# Nanobody replacements at the strand surface of a DUF4390 protein

The nanobody covers a group of strands and their flanking loops on a DUF4390 domain-containing protein from Pseudomonadota. This surface is rich in lysine and arginine, with acidic, polar and aromatic residues among them. All structures and binding effects here are computed estimates that have not been tested at the bench.

Target sequence: MKWRKFIRMFFISLLSAACLHVASTQVYGSIQVRSFKLAAVDDGFSVSIDSTIELNPTLVQALEKGVVLYFVNKFTLVEPRWYWLDKEVARIKTRTGLRYHALTRRYILSDNTFSRNYSTLKDALVALQQLRDHPLTIYHELKPNVQYHATLRLWLDLTRMPKPFQVEALGSSAWNLSSDRLEWQMTLPTSGQSFHISGEE

Starting nanobody: EVQLVESGGGVVQPGGSLRLSCAASGFTYDDDKMYWYRQAAGIERELIATISEVGLEDYVDSVKGRFTISRDNSENTMYLQMNSLRAEDTGLYYCARESAFSSYPGYWGQGTLVTVSS

Co-folded model of the target and the binder:
């Protein structure tokens, strides 16, 4: 507050520098996986994912103009075969829409099963960054002593955006938000146990 | 917003072959998994085949080696080639597509009837 009076006293050259600074500045967002957990549960497995999502100003502006931002979490287990007949045995896919309702001034997270609102973008992002105990979709018998190839990726999905914004996205990397594609080998945990990966470990 | 229409069902003799098609219209995602289910009279609908967005196929044991799932992304169509048909393969065959929001089947066709007459 006191510094803002001082800045205004430095007058027009400060304003000119601020304008040039804004014109030359680029800010990128990010998606990072912080942790992954796969746990044995009653009749299958559950997955929990912690992430960090940082939106750049371009994405925040689009959101506040009523553009829905869809975020995808995707995890797959593949059984490698000696004859290279790989088989996807299980997956999780979630797609969550983040939107802003100007009338209510609320941020909304939703899919086809839930809708939750938040008073701030920060609170909506904290909720979006957490997947907790989501059931693993199993397509084929999971074997306890098999090394599975696991893949995890999180990204902003652009395919549902209105056409004018899709055209804008082609001209700017600001719309390209994705985690690294994490890959590892794992065996499935036994009853009462879980598999963990953390960004620090 | 996705609509699925099956075709190619009919009456066939045991040991015969039949090819089912599932055409999708409306908005689809590149990351969608696709499925074939069947339902015999008085029985719950059962999953028989899946195909991932990258072409990884899976089958239940009762059809493995006899049925082949495939997809043609340029035509937005999935197929089920059924060979060596048996009387127990008689039923209503449904195509399904992964929900836009989750990894469960969320879109369903109306079904096409397959009858294997003895």
């Amino acid at each position: 507050m006191k510094w803002r009076k001082f800045i205004r006293m430095f007058f027009i050259s400060l304003l000119s520098a601020a304008c040039l600074h804004v014109a030359s500045t680029q800010v990128y967002g990010s998606i990072q996986v912080r942790s992954f957990k796969l746990a044995a549960v009653d009749d299958g497995f559950s997955v929990s994912i912690d992430s960090t999502i940082e939106l750049n100003p371009t994405l925040v502006q689009a959101l506040e103009k009523g553009v829905v931002l869809y975020f995808v979490n995707k995890f797959t287990l593949v059984e490698p075969r000696w004859y290279w007949l790989d088989k996807e045995v299980a997956r999780i896919k979630t797609r969550t829409g983040l939107r802003y309702h100007a009338l209510t001034r609320r941020y909304i997270l939703s899919d086809n099963t839930f809708s939750r609102n938040y008073s701030t973008l920060k609170d909506a992002l904290v909720a979006l960054q957490q997947l907790r105990d989501h059931p693993l979709t199993i397509y084929h018998e999971l074997k306890p002593n098999v090394q599975y190839h696991a893949t995890l990726r999180l990204w902003l999905d652009l395919t549902r955006m209105p056409k004018p914004f899709q055209v804008e996205a082609l001209g700017s990397s600001a719309w390209n938000l994705s985690s690294d594609r994490l890959e590892w080998q794992m065996t499935l945990p036994t009853s009462g146990q879980s598999f963990h990966i953390s960004g620090e470990e | 917003e996705v609509q699925l229409v099956e075709s190619g069902g009919g009456v066939v003799q045991p040991g015969g072959s039949l090819r089912l098609s599932c055409a999708a219209s409306g908005f689809t995602y590149d990351d969608d998994k696709m499925y074939w289910y069947r339902q015999a009279a008085g029985i719950e609908r059962e999953l028989i085949a899946t195909i991932s967005e990258v072409g990884l196929e899976d089958y239940v044991d009762s059809v493995k080696g006899r049925f082949t799932i495939s997809r043609d992304n340029s035509e937005n169509t999935m197929y089920l080639q059924m060979n060596s048909l048996r009387a127990e393969d008689t039923g209503l065959y449904y195509c399904a597509r992964e929900s836009a929001f989750s990894s469960y089947p969320g879109y369903w066709g109306q079904g096409t009837l397959v009858t294997v007459s003895s």

Numbering is sequential along each chain rather than by an antibody scheme. Each variant is compared with the parent sequence, meaning the best design up to that point.

## D58A/S103Q

Following D58A/S103Q, the nanobody is predicted to bind far more weakly. Its D58, in CDR2, rests against target K87 and H140. Its S103, in CDR3, fits against target R91, I92 and K93 and hydrogen-bonds to T137. Glutamine may be too long for that space, but the variant has no reliable pose, and the two effects cannot be separated.

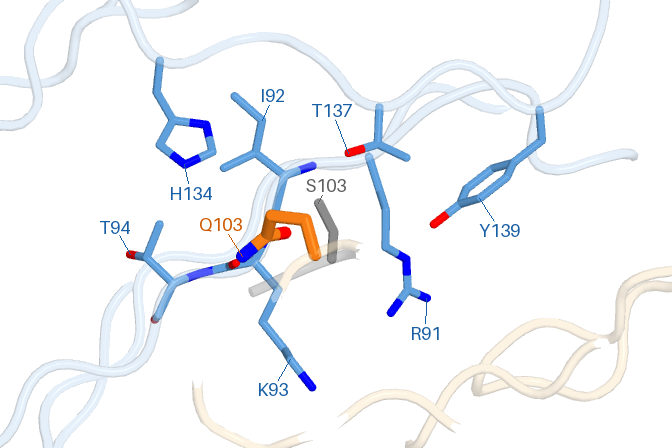
S103Q overlaid on the parent pose near target R91, K93 and T137, with the old side chain gray, the new one orange and target residues blue. Here and below, any dashes link polar atoms that lie close in one sampled model; the description keeps to bonds found in a majority of the models.

## Y29F/Y59E

Y29F/Y59E yields a much looser binder in the model. Y29 in CDR1 lies against target R95, D157 and R160, hydrogen-bonding to the last, while Y59 in CDR2 only grazes target H140. Phenylalanine keeps the ring but lacks the hydroxyl, so a lost hydrogen bond is one possible cause. No convincing complex forms to check this against.

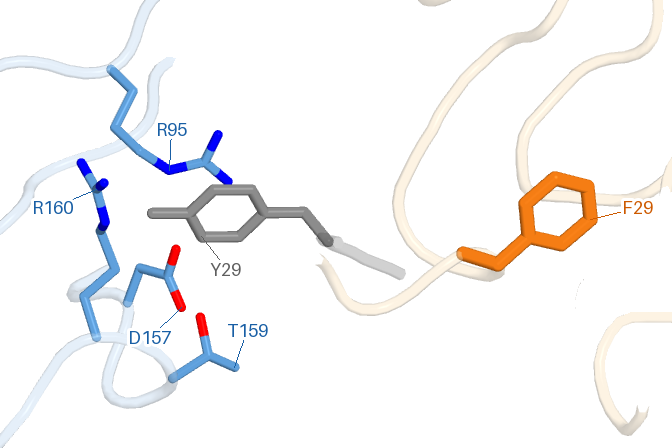
Y29F overlaid on the parent pose beside target R95, D157 and R160.

## K33Y/A100G

If K33Y/A100G is tested, it should come out far behind the parent sequence. K33 in CDR1 forms a salt bridge with target E88, and the backbone of A100 in CDR3 hydrogen-bonds to target R95. Tyrosine gives up the charge and glycine makes a loop more flexible, either of which could explain why the variant finds no settled position.

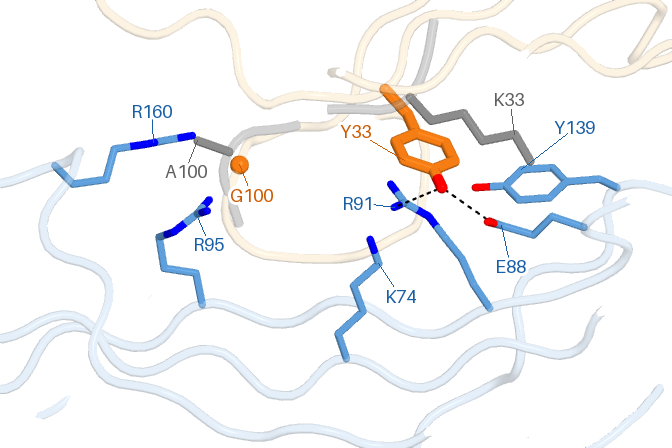
K33Y/A100G with target E88, R91, R95 and Y139.

## D58H/S103Y

The D58H/S103Y change seems to hurt predicted binding badly. In the parent, binder D58 hydrogen-bonds to target H140, and binder S103 pairs its backbone with that of target K93. A bulky ring could prevent this close approach, although the histidine may contribute and the new contacts are uncertain.

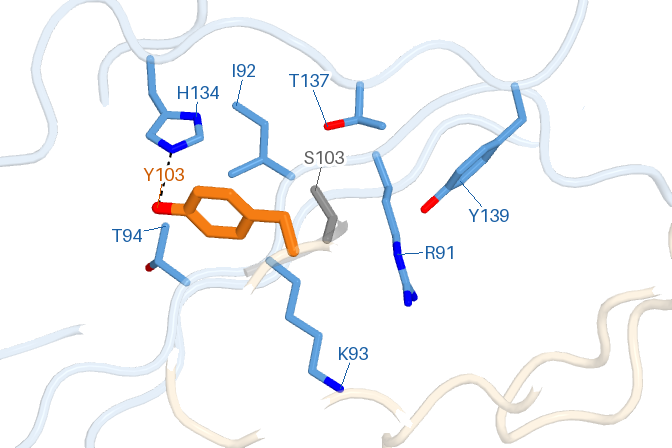
S103Y among target R91, I92, K93 and T137.

## K33D/S103D

With K33D/S103D, modeled binding is far weaker, and no dependable pose emerges. Acidic side chains might seem suitable, since both positions touch target R91. However, aspartate at binder position 33 could turn the attraction to target E88 into repulsion, and at 103 it may bury a charge where serine fits snugly.

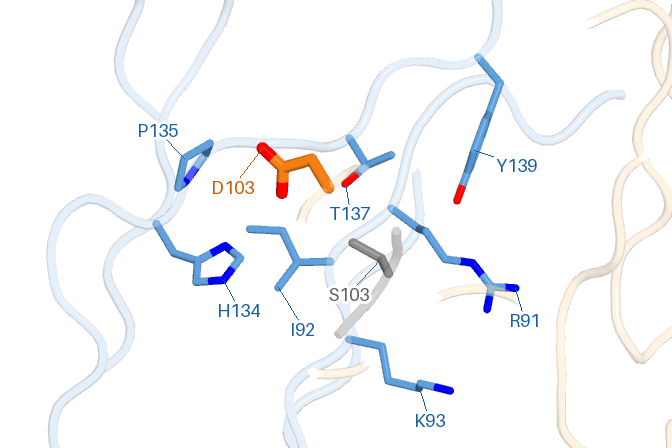
S103D overlaid on the parent pose near target R91, K93 and Y139.

## S52F/S102T

Applying S52F/S102T gives a much looser predicted binder. S52 in CDR2 only brushes target E88 and R91, as S102 in CDR3 does target K93, so the old contacts do not explain the loss. Phenylalanine might crowd its charged neighbors, but the variant cannot be placed with confidence.

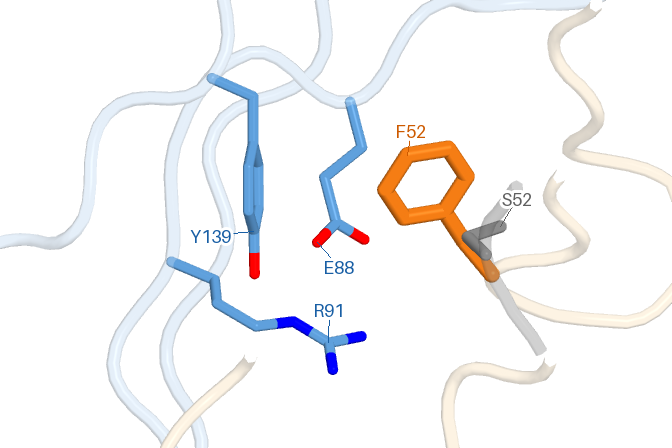
S52F beside target E88, R91 and Y139.

## D31Q/Y59S

D31Q/Y59S is expected to finish far behind the parent sequence. D31 in CDR1 makes salt bridges with target K93 and R95, whereas binder Y59 hardly reaches the target. Neutral glutamine cannot keep those bridges, which makes it the likelier cause, though the model settles on no bound arrangement.

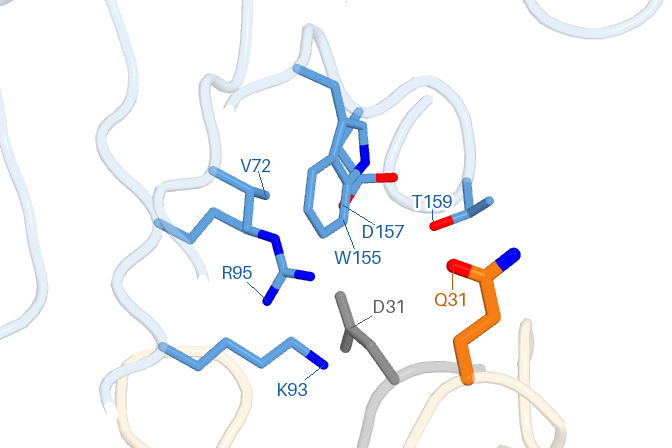
D31Q with target K93, R95, W155 and D157.

## F27L/D31E

The F27L/D31E pair appears to do serious harm to computed binding. F27 in CDR1 sits against target T159 and R160, and leucine removes its flat aromatic face. Glutamate at binder position 31 keeps the charge but carries it farther out, perhaps spoiling the fit to target K93 and R95. Both replacements look conservative, yet together they leave no trustworthy pose.

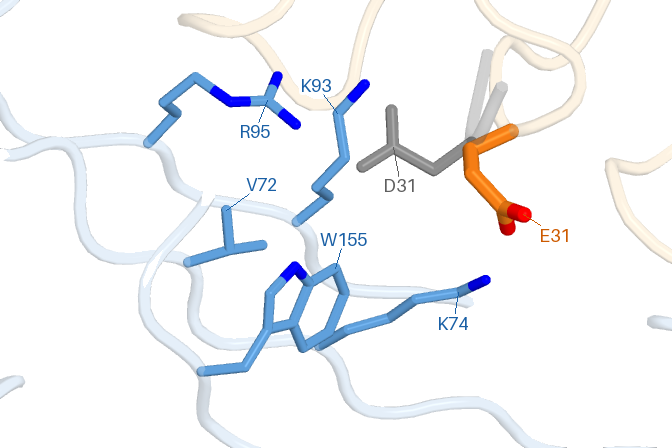
D31E overlaid on the parent pose near target K93, R95 and W155.

## K33Y/S99D

After K33Y/S99D, the nanobody is predicted to bind much more weakly, with its placement unresolved. S99 in CDR3 hydrogen-bonds to target K93 through its backbone, so an aspartate there need not point toward the lysine. Every variant replacing binder K33 fares poorly, suggesting that its bridge to target E88 outweighs any repulsion from nearby R91.

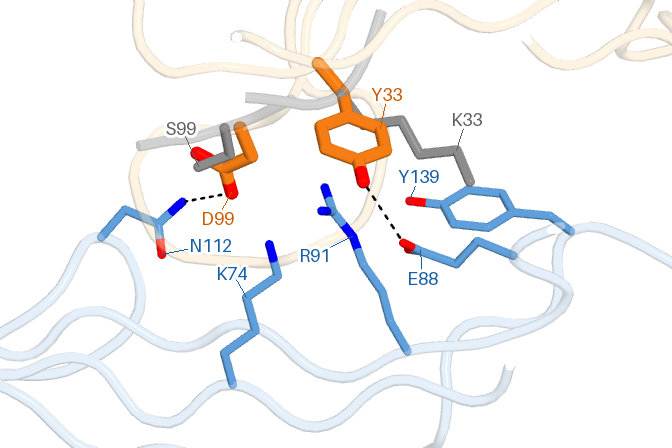
K33Y/S99D with target E88, R91, N112 and Y139.

## S102Y/Y104Q

S102Y/Y104Q, applied to the still unchanged starting design, yields a tighter predicted binder. In CDR3, S102 only skims target K93, but Y102 reaches target T94, D111 and H134 and hydrogen-bonds to D111 and T113. Binder Y104 leans on target T137, while Q104 has no lasting contact. Between them, S103 gains hydrogen bonds to target T137 and the R91 backbone, and loses its backbone bond to Y139.

The gain plausibly comes from Y102, whose ring covers more surface while its hydroxyl meets a polar loop, although neither replacement is tried alone. Both enter the parent sequence.

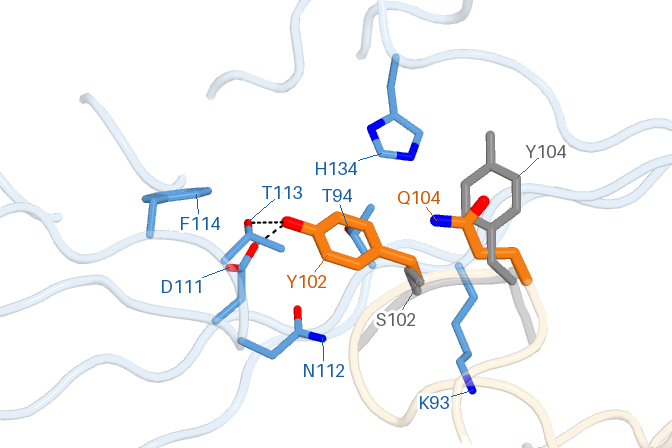
S102Y/Y104Q with target T94, D111, T113 and H134.

## E53D/D58A

If tested, E53D/D58A should come out ahead of the new parent sequence. In CDR2, the shorter D53 keeps the salt bridges to target K74 and R91 and stays near the like-charged E88. Binder A58 loses the hydrogen bond to target H140 but nestles against both H140 and K87.

Elsewhere, binder Y29 picks up target T159, binder Y102 picks up target N112, and the binder D31 backbone bonds to target R91. Binder L56 leaves target D86, and the S103 side chain loses its bonds to target T137 and the R91 backbone. Smaller side chains may let the interface settle better, but these mixed shifts single out no cause. Both replacements are carried forward.

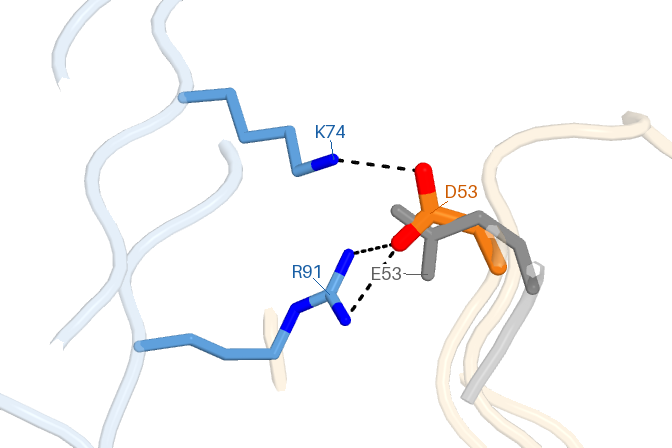
E53D beside target K74 and R91.

## D53E/A100G

The D53E/A100G change seems very costly in the model, which finds no clear binding mode. It lengthens the acid facing target K74 and R91 and removes the methyl group from a residue whose backbone bonds to target R95. Since earlier parents tolerate E53 and both A100G variants fare badly, a floppier CDR3 is the stronger suspect.

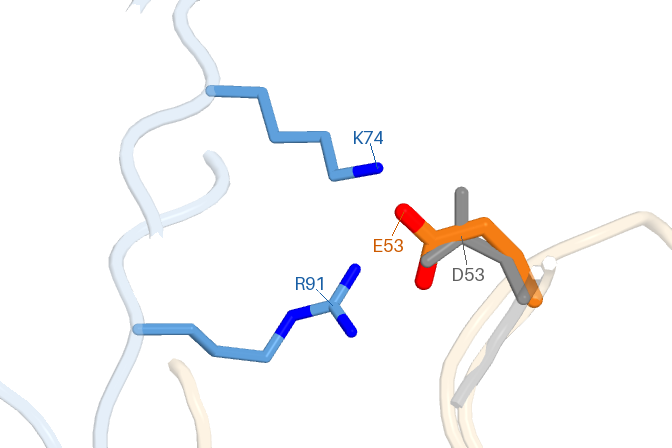
D53E overlaid on the parent pose beside target K74 and R91.

## Y102S/S103D

Following Y102S/S103D, predicted binding is far weaker and the pose is uncertain. Serine at binder position 102 cannot match tyrosine's reach to target D111 and T113. Binder S103, which in this parent hydrogen-bonds to target R91 and Y139, again becomes a charge in a confined spot, so both replacements may cost something.

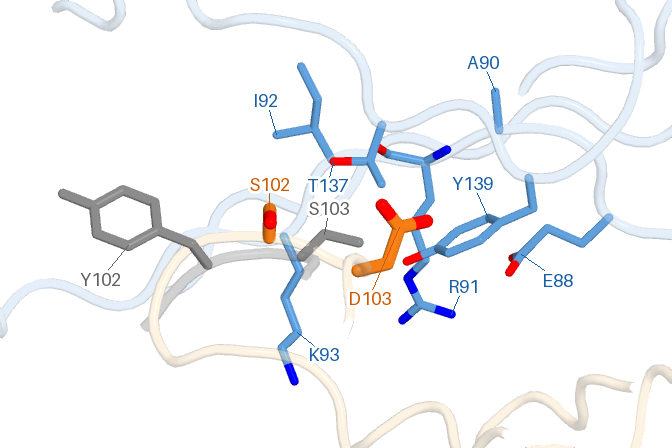
Y102S/S103D overlaid on the parent pose near target R91, K93 and Y139.

## D32G/Y35F

D32G/Y35F produces a much looser modeled binder with no secure placement. In CDR1, D32 forms a salt bridge with target K93, and Y35 both touches and hydrogen-bonds to target Y139. The replacements remove the carboxylate and the hydroxyl, suggesting that at least one of these polar links matters.

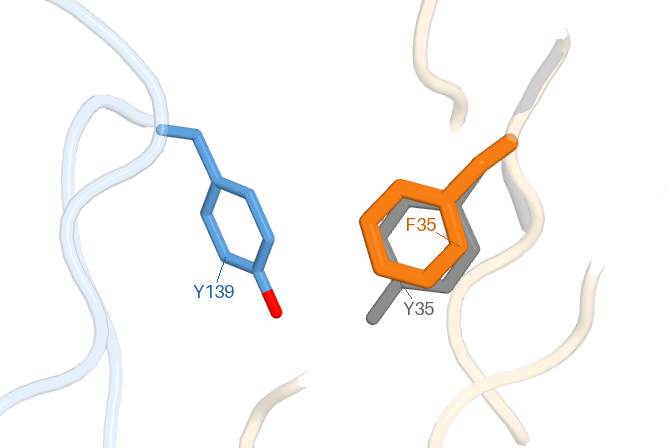
Y35F overlaid on the parent pose next to target Y139.

## S52H/E57W

In a test, S52H/E57W is expected to fall far behind the parent sequence. These CDR2 residues make only glancing contact, S52 with target E88 and R91, and E57 with target D86 and K87. That explains little, and the variant's own contacts are unreliable. Both rings tried at binder position 52 accompany large losses, so space there may be limited.

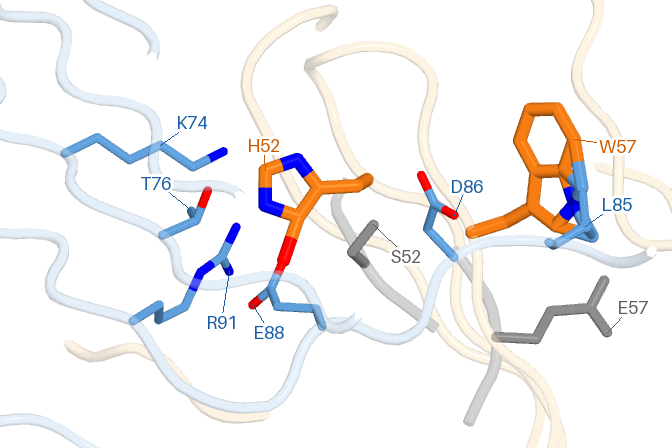
S52H/E57W with target K74, D86, E88 and R91.

## Y102S/S103P

The Y102S/S103P change looks highly damaging to predicted binding. It removes the tyrosine that meets target D111 and T113, and proline lacks the amide hydrogen that a backbone donates in strand pairing. This could disrupt the bond between binder position 103 and the target K93 backbone, though no credible pose confirms it.

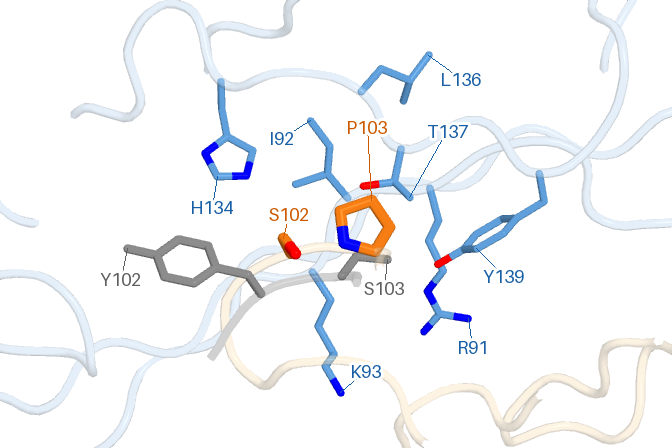
Y102S/S103P overlaid on the parent pose near target R91, I92 and K93.

## E98Y/S99W

With E98Y/S99W, the nanobody is computed to bind far more weakly. E98 in CDR3 forms salt bridges with target R91 and K93, while binder S99 now only grazes target K93 and N112. Lost charge pairing, added bulk or both could explain the lack of a well-defined complex.

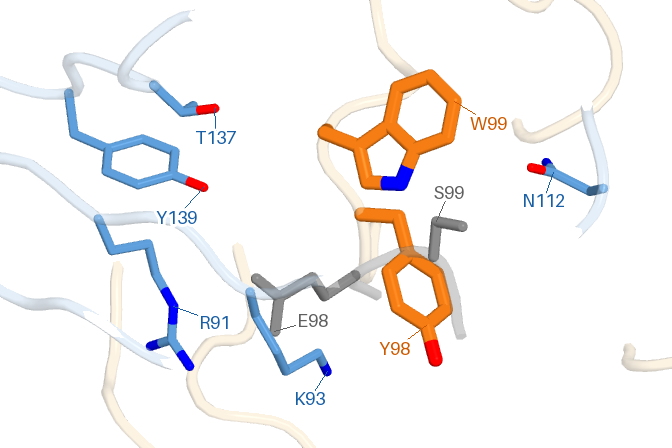
E98Y/S99W overlaid on the parent pose near target R91, K93 and N112.

## What the target wants from a binder

The best design carries E53D/D58A/S102Y/Y104Q. It is predicted to bind far better than the starting nanobody, with moderate confidence in the modeled interface.

Final sequence: EVQLVESGGGVVQPGGSLRLSCAASGFTYDDDKMYWYRQAAGIERELIATISDVGLEAYVDSVKGRFTISRDNSENTMYLQMNSLRAEDTGLYYCARESAFYSQPGYWGQGTLVTVSS

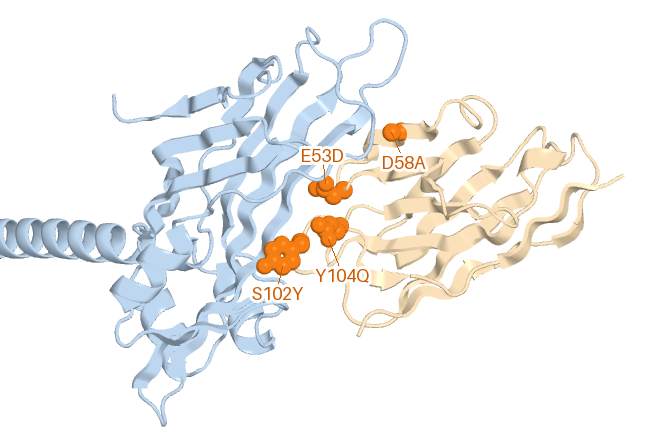
The whole final complex, with the target pale blue, the binder pale orange and the side chains that differ from the start as orange spheres.

The predictions favor acidic binder residues at 31, 32, 53 and 98, facing target K74, R91, K93 and R95, with lysine at binder position 33 to meet target E88. They also favor aromatic side chains around these charges: binder F27 and Y29 against target T159 and R160, binder Y35 against target Y139, and binder Y102 against the target loop from D111 to T113. The backbones of binder F101 and S103 pair with those of target R95 and K93, and the preferred design keeps alanine at 100 and serine at 103. Alanine suffices at binder position 58, and 104 appears to need no steady contact.

Because all replacements come in pairs, advice on any single position is an inference. With that limit, the predictions argue against removing salt bridges, stripping hydroxyls from the hydrogen-bonded tyrosines, placing rings at binder position 52 or glycine at 100, and putting bulk, charge or proline at 103.